Fitting an antibody to a helical face of MraZ

How can an antibody cover exposed hydrophobic side chains while also satisfying the charged and polar groups between them? That is the problem posed by this largely helical site on MraZ, a transcriptional regulator from Burkholderiales. All structures and effects on binding described here are computed, and none is measured.

Target sequence: MFQGTSVLAMDAKGRTAVPTRFRETLAQQCGGQLTLVKSPEGCLKLYPQPIWLELRARLLALPQDAAAWRRFLLGSAQDVELDSAGRFLIAPELRSFAKLQRDLKFMGVGSHFELWDAQVHADHEAATMASAMPASIAELNF

Starting antibody Fv: VH: QVQLVQSGAEVKKPGASVKVSCKAFGYKITDLVIHWVRQAPGQGLEWVGWIDSPDGKTNYAQKFQGRVTMTRDTSISTAYMELSRLRSDDTAVYYCARMPVLGILDGIWGQGTMVTVSS VL: DIQMTQSPSSVSASVGDRVTIACRASESIIGYLNWYQQRPGKAPQLLIYAASNLESGVPSRFSGSGSGTDFTLTINSLQPEDFATYYCQQAFSFPLTFGGGTKLEIK

Predicted structure:
Amino acid sequence: MFQGTSVLAMDAKGRTAVPTRFRETLAQQCGGQLTLVKSPEGCLKLYPQPIWLELRARLLALPQDAAAWRRFLLGSAQDVELDSAGRFLIAPELRSFAKLQRDLKFMGVGSHFELWDAQVHADHEAATMASAMPASIAELNF
Amino acid sequence: QVQLVQSGAEVKKPGASVKVSCKAFGYKITDLVIHWVRQAPGQGLEWVGWIDSPDGKTNYAQKFQGRVTMTRDTSISTAYMELSRLRSDDTAVYYCARMPVLGILDGIWGQGTMVTVSS
Amino acid sequence: DIQMTQSPSSVSASVGDRVTIACRASESIIGYLNWYQQRPGKAPQLLIYAASNLESGVPSRFSGSGSGTDFTLTINSLQPEDFATYYCQQAFSFPLTFGGGTKLEIK
């Protein structure tokens, strides 16, 4: 349901805001309660609480050979609550992991969001365009 | 293949408490969010709340706040719902269930536990 | 709290008929809607999750559609075993809420 990219800034304290267009839905869905998680792609993922609870249940059920990835995802998770202006603080460890500078990209990707450093995201898109298009996407005739 | 098995029927007097159990088989309870739903005779379904079994966090419907307590015993893969200060309108079948959002896990329900509150 | 309104409250239909049950949410639930079948004396069974996805083992004659506030459950080619009460349930926000049910009687 959530879609589209917004250009945002992070302040000196490490705060940014959810774009205004998503705030009413998040207030209704989860009371502004979300969880930030590291992504292997080098961004942060931001999950509304009901979505995170189901995903976390799946992660906890994974077999022992997923233990390192389970630790990576769960061990870094930061619960956040949006303030009245839709702002949240990003913990320093998460900012360091995602290489966040001042300019950010915030995008809706269905049930959740991704938060990228603007330059890291630009590099990631360039690498995607240089790779072969999967057949499943090519069949959609974009 | 998760199976949820609940404790047997209970008959209680007004003012008493009841504790219903829900044991998970084929899956560890520690990996589940367990929901509780009730159904009065001839009526629809009413959500009571959930317990997040890994950390014991709970969320209760406002109607039950202050009267319901959900717990779990991870060593025996069992979730519990306790309802206190029972009234005759608490007479219902109480179900434990997994209630999916994304469909990642099967939406399975326990068989139900009839709780009858009569003077 | 999000109120869920089902219609009709009951329906009589013949084997082989197509039946449609409506569910309306008091505010947008996007597509986070589940449908359940409850046979007399049994626990509810999940039929459809996320508005349109069939749960494993559910016959293909069942289908769900809709988004936002308006949703439908459709049963094509009604069978005798489809006699039951059907409930919609929003999974968007807590408290989770159910529709009032639709009793399907086969005649």
């Amino acid at each position: 349901m959530f879609q589209g990219t917004s250009v945002l800034a992070m302040d000196a304290k490490g705060r940014t805001a959810v774009p205004t267009r998503f705030r009413e839905t998040l207030a209704q869905q989860c009371g502004g309660q979300l969880t930030l998680v590291k992504s292997p792609e080098g961004c942060l993922k931001l999950y509304p609480q009901p979505i995170w609870l189901e995903l976390r249940a799946r992660l906890l059920a994974l077999p022992q050979d997923a233990a390192a990835w389970r630790r990576f995802l769960l061990g870094s998770a930061q619960d956040v609550e949006l303030d009245s202006a839709g702002r949240f603080l990003i913990a320093p460890e998460l900012r360091s992991f995602a290489k966040l500078q001042r300019d950010l990209k915030f995008m809706g990707v269905g049930s959740h969001f991704e938060l990228w450093d603007a330059q890291v995201h630009a590099d990631h898109e360039a690498a995607t365009m240089a790779s072969a298009m999967p057949a499943s996407i090519a069949e959609l005739n974009f | 293949q998760v199976q949820l098995v609940q404790s047997g029927a209970e008959v209680k007097k007004p003012g008493a408490s009841v504790k219903v159990s829900c044991k998970a088989f084929g899956y560890k309870i520690t990996d589940l969010v367990i929901h509780w739903v009730r159904q009065a005779p001839g009526q629809g379904l009413e959500w009571v709340g959930w317990i997040d079994s890994p950390d014991g966090k709970t969320n209760y419907a406002q109607k039950f706040q202050g009267r319901v307590t959900m717990t779990r015993d991870t060593s025996i893969s069992t979730a519990y719902m306790e309802l206190s200060r029972l009234r005759s309108d608490d007479t219902a079948v109480y179900y434990c269930a997994r209630m999916p959002v994304l469909g990642i896990l099967d939406g399975i329900w326990g068989q139900g536990t009839m709780v009858t509150v009569s003077s | 709290d999000i109120q869920m309104t089902q219609s009709p409250s009951s329906v009589s239909a013949s084997v082989g008929d197509r039946v449609t049950i409506a569910c309306r949410a008091s505010e947008s639930i996007i597509g986070y809607l589940n449908w359940y079948q409850q046979r007399p004396g049994k626990a509810p069974q999940l039929l459809i999750y996320a508005a349109s996805n069939l749960e494993s083992g559910v016959p293909s004659r069942f289908s769900g559609s809709g988004s936002g506030t308006d949703f439908t459950l459709t049963i094509n080619s009604l069978q005798p075993e489809d006699f039951a009460t059907y409930y919609c349930q929003q999974a968007f926000s807590f408290p989770l809420t159910f529709g009032g049910g639709t009793k399907l009687e086969i005649k």

Numbering runs sequentially along each chain. Antibody residues are marked heavy or light, and unmarked residues belong to MraZ. Initially, the heavy chain lies along the helix from I51 to A61, while the light chain meets M1, T25, Q28, Q29 and I51. Each round mutates the template, the best design so far, and is ranked against it.

1. Heavy I104, in CDR-H3, rests against E54, L55 and R58 and makes a backbone hydrogen bond to E54. What does heavy I104P do? The variant ranks far worse, with no reliable placement on MraZ, and the template stays. Proline lacks a backbone NH and restricts the loop, which may be costly in this setting.

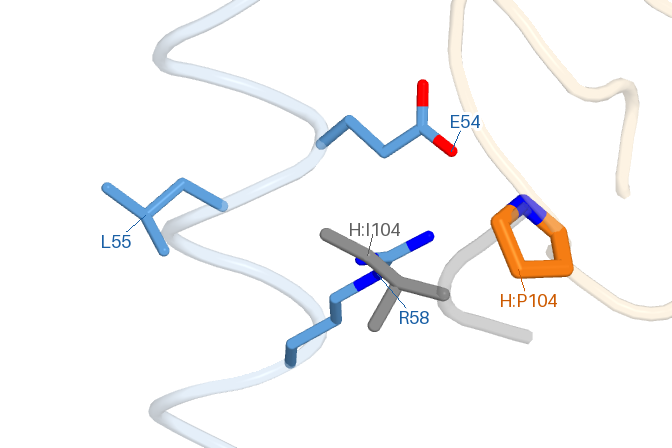
Heavy I104P is shown beside E54, L55 and R58, with the old side chain gray, the new one orange and target residues blue. Only one of the repeated predictions is pictured each time, with dashes for its possible hydrogen bonds; the text counts only contacts that most of the models share.

2. Heavy D52, in CDR-H2, forms a salt bridge with R56. How does heavy D52Y fare? It ranks far worse and is dropped. No dependable complex emerges, plausibly because tyrosine removes the charge pairing and adds bulk.

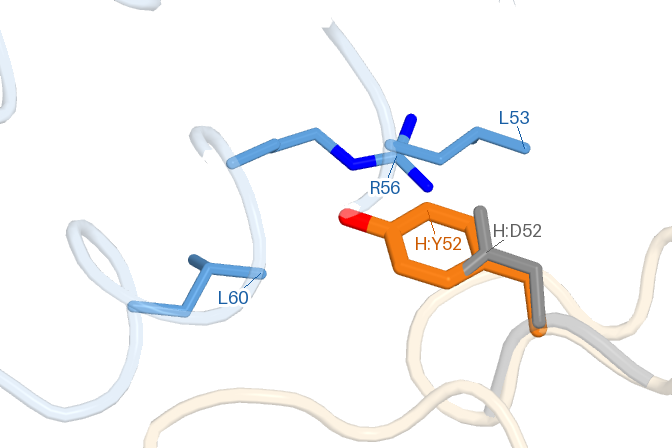
Heavy D52Y is overlaid on the earlier pose near L53, R56 and L60.

3. Light S93, in CDR-L3, touches Q29. What follows from light S93L? The design ranks far worse, leaving the template unchanged. Its position on the target is uncertain, but leucine may be too large for this polar spot.

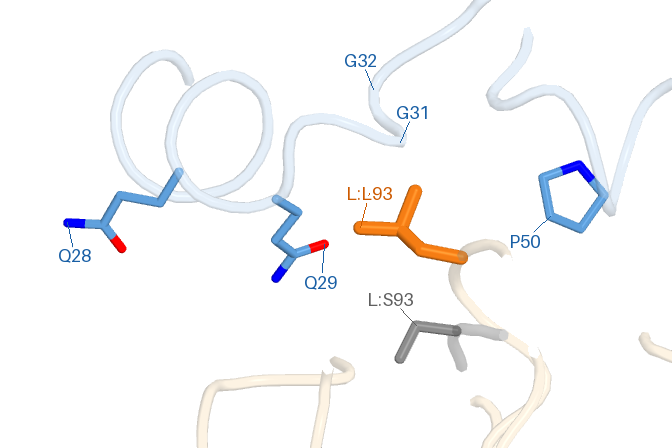
Light S93L appears with Q28, Q29 and P50.

4. Heavy P54, in CDR-H2, lies against L60. Where does heavy P54F rank? It ranks better and becomes the template. The phenylalanine covers both L60 and R56, and heavy L102 gains a contact with S111. A flat ring probably suits the surface that leucine and arginine offer together.

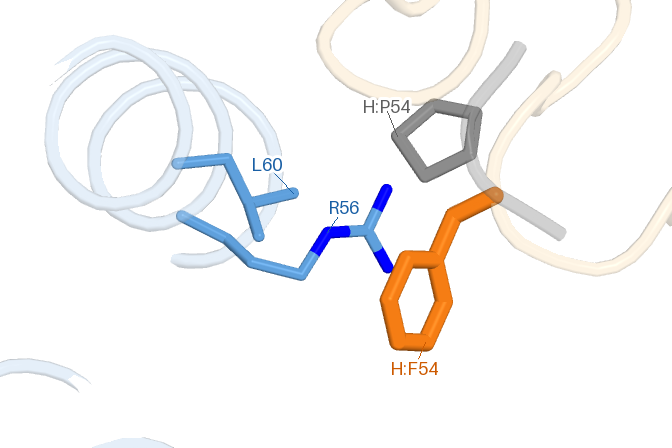
Heavy P54F is drawn with R56 and L60.

5. Heavy L105, in CDR-H3, now contacts E54, A57 and R58, with a backbone hydrogen bond to E54. What happens with heavy L105H? It ranks far worse and is set aside, with no clear binding arrangement. The polar ring may fit poorly where leucine meets the helix.

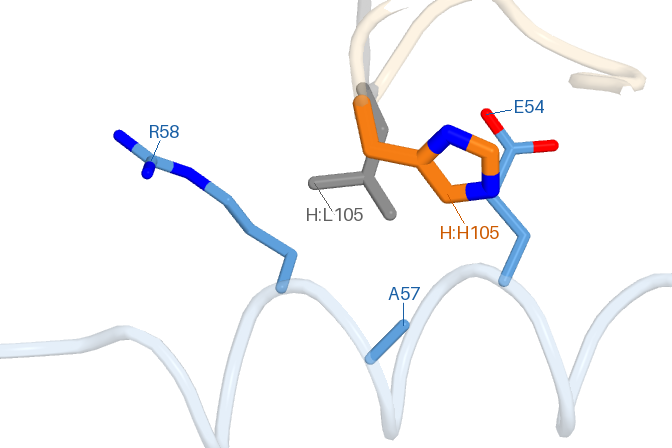
Heavy L105H appears beside E54, A57 and R58.

6. Heavy Y27, in CDR-H1, touches A61. What is the effect of heavy Y27F, which removes its hydroxyl? The design ranks about the same, so tyrosine stays. Phenylalanine keeps no consistent target contact, suggesting that this position contributes little.

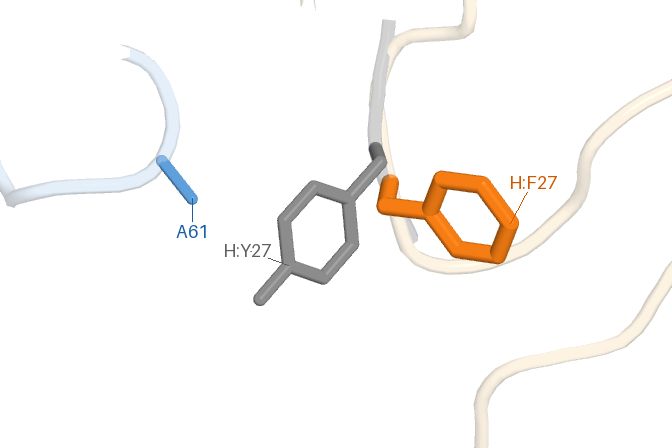
Heavy Y27F is shown with A61.

7. Light I30, in CDR-L1, rests on M1. How does light I30Y compare? It ranks better and is carried forward. Tyrosine keeps the M1 contact, reaches T25 and hydrogen bonds to it. A ring tipped with a hydroxyl seems well matched to this pair of nonpolar and polar residues.

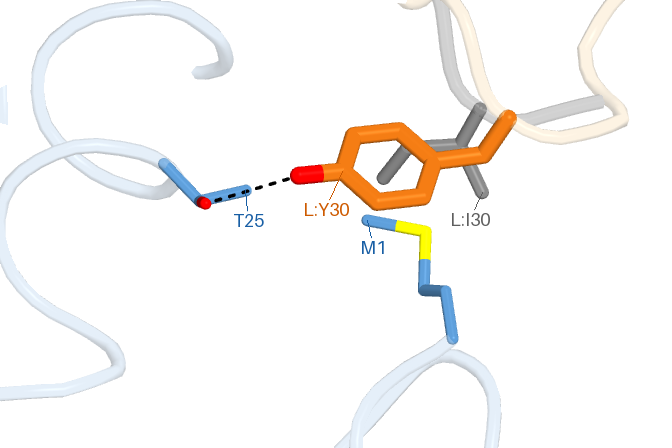
Light I30Y is drawn with M1 and T25.

8. Light S93 still touches Q29. What does light S93N bring? The variant ranks far worse, and serine is retained. Asparagine contacts Q29 and hydrogen bonds to the backbone of Q28, but light E27 loses its bond to Q28 and light Y32 loses contact with M1. Together with the leucine result, this suggests that larger side chains, polar or not, unsettle their neighbors here.

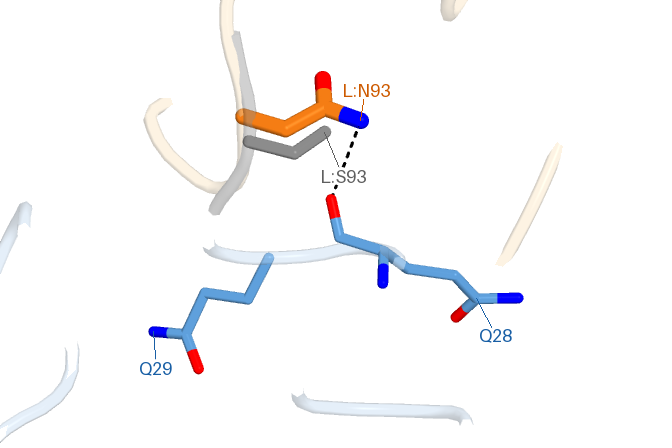
Light S93N appears beside Q28 and Q29.

9. Heavy V33, in CDR-H1, meets L53, while heavy L102, in CDR-H3, lies on I51 and bonds to E54 through its backbone. What comes of heavy V33Y + heavy L102Y? The pair ranks far worse and is discarded, yielding no trustworthy complex. Crowding is plausible, but neither mutation can be singled out.

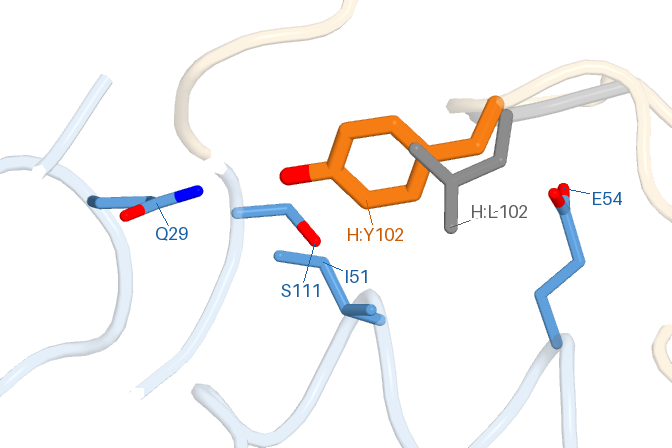
Heavy L102Y is shown among Q29, I51, E54 and S111.

10. In CDR-L1, light Y30 contacts M1 and hydrogen bonds to T25, while light Y32 touches M1 and I51. How does light Y30H + light Y32H perform? It ranks far worse, and both tyrosines stay. The antibody cannot be placed with confidence. Smaller, more polar rings may cover the hydrophobic residues poorly, though their separate effects are unknown.

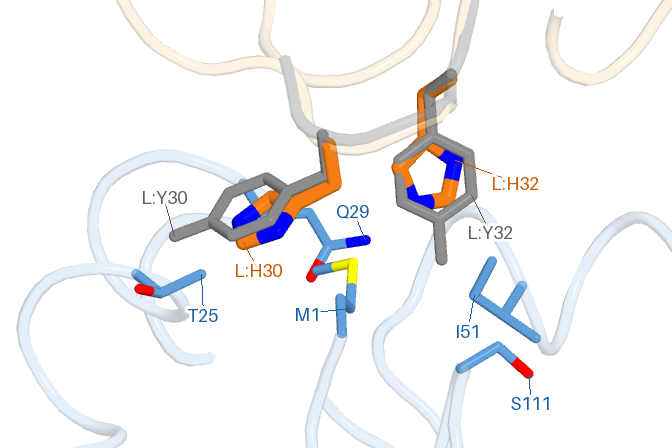
Light Y30H + light Y32H is overlaid on the earlier pose near M1, T25, Q29 and I51.

11. Heavy I104 still bonds to E54 and touches E54, L55 and R58, while light F94, in CDR-L3, rests on P50. What does heavy I104P + light F94Y do? The combination ranks better and becomes the template. Heavy P104 lies against R58, and both it and heavy G103 make backbone hydrogen bonds to that arginine. Light Y94 stays on P50, and heavy V101 gains packing against P50 and E54. Meanwhile, heavy L105 leaves A57 and R58, and light S93 leaves Q29. CDR-H3 appears to settle differently. The same proline ranks far worse in round 1, so its effect seems to depend on context, whether light Y94, the mutations already adopted, or both.

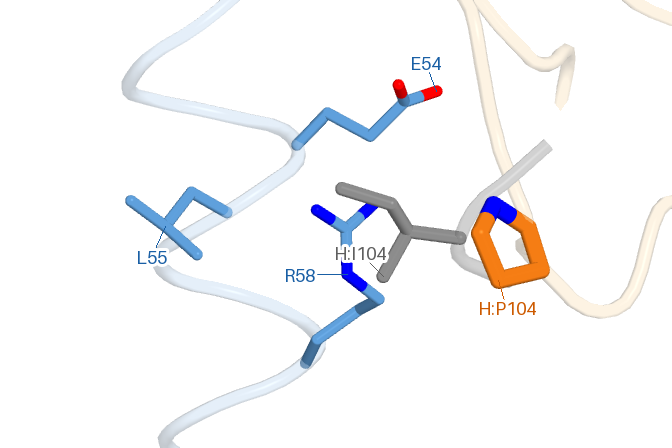
Heavy I104P is drawn with E54, L55 and R58.

12. Heavy L102 retains its I51 contact and backbone bond to E54. What about heavy L102R? The result ranks far worse and is not kept. No reliable structure of the complex is available, but a long, charged side chain probably suits I51 poorly, even with E54 nearby.

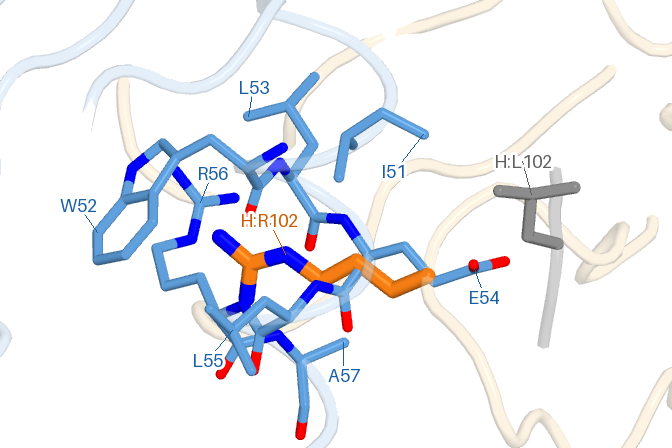
Heavy L102R is overlaid on the earlier pose beside target residues I51 through A57.

13. Heavy D55, in CDR-H2, has no consistent contact with MraZ. How does heavy D55T rank? It ranks better and joins the template. Threonine only grazes R56, and heavy G103 loses its bond to R58, so the contacts do not explain the gain.

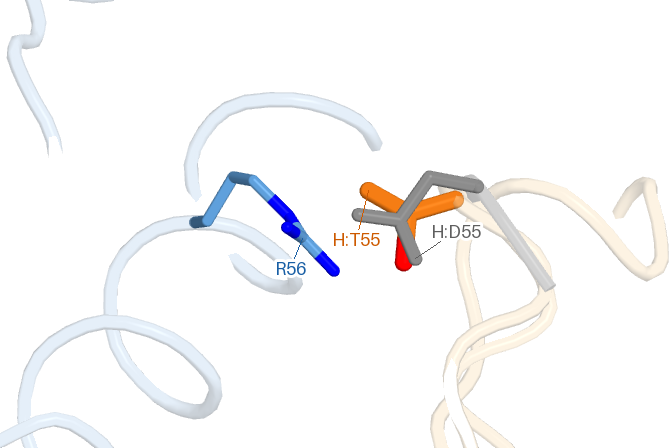
Heavy D55T appears with R56.

14. Heavy P104 bonds to R58 through its backbone, and light E27, in CDR-L1, hydrogen bonds to Q28. What results from heavy P104W + light E27T? It ranks worse, so the template stands. Tryptophan contacts E54, L55 and R58 with a backbone bond to E54, and heavy L105 regains its earlier contacts. However, light T27 merely brushes Q28, light S93 loses a bond to the Q28 backbone, and heavy V101 loses its packing against P50 and E54. The losses may outweigh the gains, but neither mutation is tested alone.

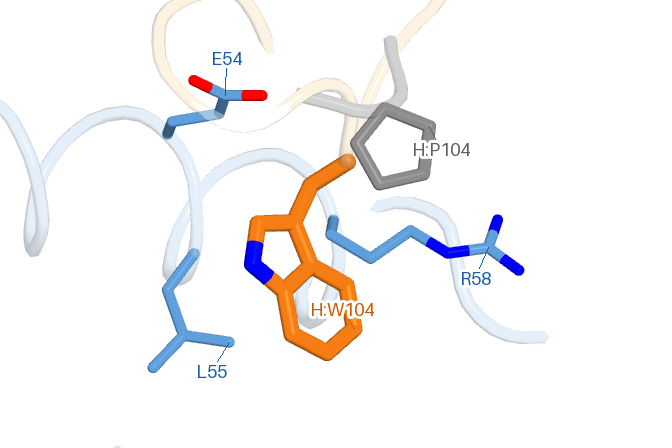
Heavy P104W is shown with E54, L55 and R58.

The best design comes from round 13 and carries heavy P54F + heavy D55T + heavy I104P + light I30Y + light F94Y. It ranks far better than the start, and its interface is predicted with confidence.

Final sequence: VH: QVQLVQSGAEVKKPGASVKVSCKAFGYKITDLVIHWVRQAPGQGLEWVGWIDSFTGKTNYAQKFQGRVTMTRDTSISTAYMELSRLRSDDTAVYYCARMPVLGPLDGIWGQGTMVTVSS VL: DIQMTQSPSSVSASVGDRVTIACRASESIYGYLNWYQQRPGKAPQLLIYAASNLESGVPSRFSGSGSGTDFTLTINSLQPEDFATYYCQQAFSYPLTFGGGTKLEIK

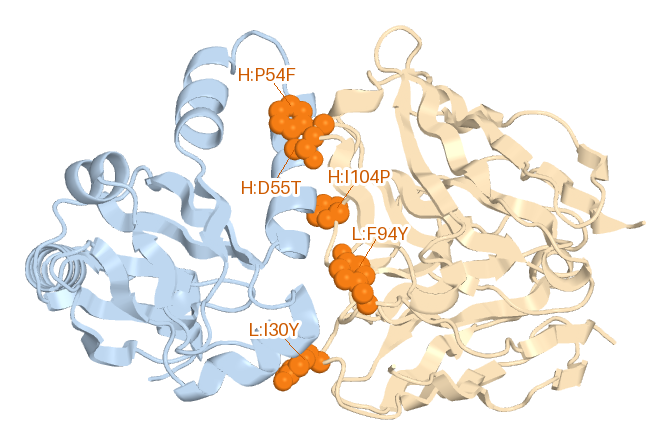
The whole final complex shows MraZ in pale blue and the antibody in pale orange, with side chains that differ from the start as orange spheres.

What, then, does MraZ want from a binder? Along the main helix, the predictions favor an acidic heavy D52 opposite R56, an aromatic heavy F54 over R56 and L60, and leucines at heavy 102 and 105. Heavy V33 and heavy W50 cover L53, while the CDR-H3 backbone bonds to E54 and R58. In the light chain, they favor tyrosines at 30 and 32 around M1, T25 and I51, and a small serine at 93, with light E27 and light F92 also engaging Q28. Heavy P104 is favored only in the later design that includes light Y94. The predictions argue against trading the salt bridge for a ring, putting polar or charged side chains in place of those CDR-H3 leucines, or enlarging light S93.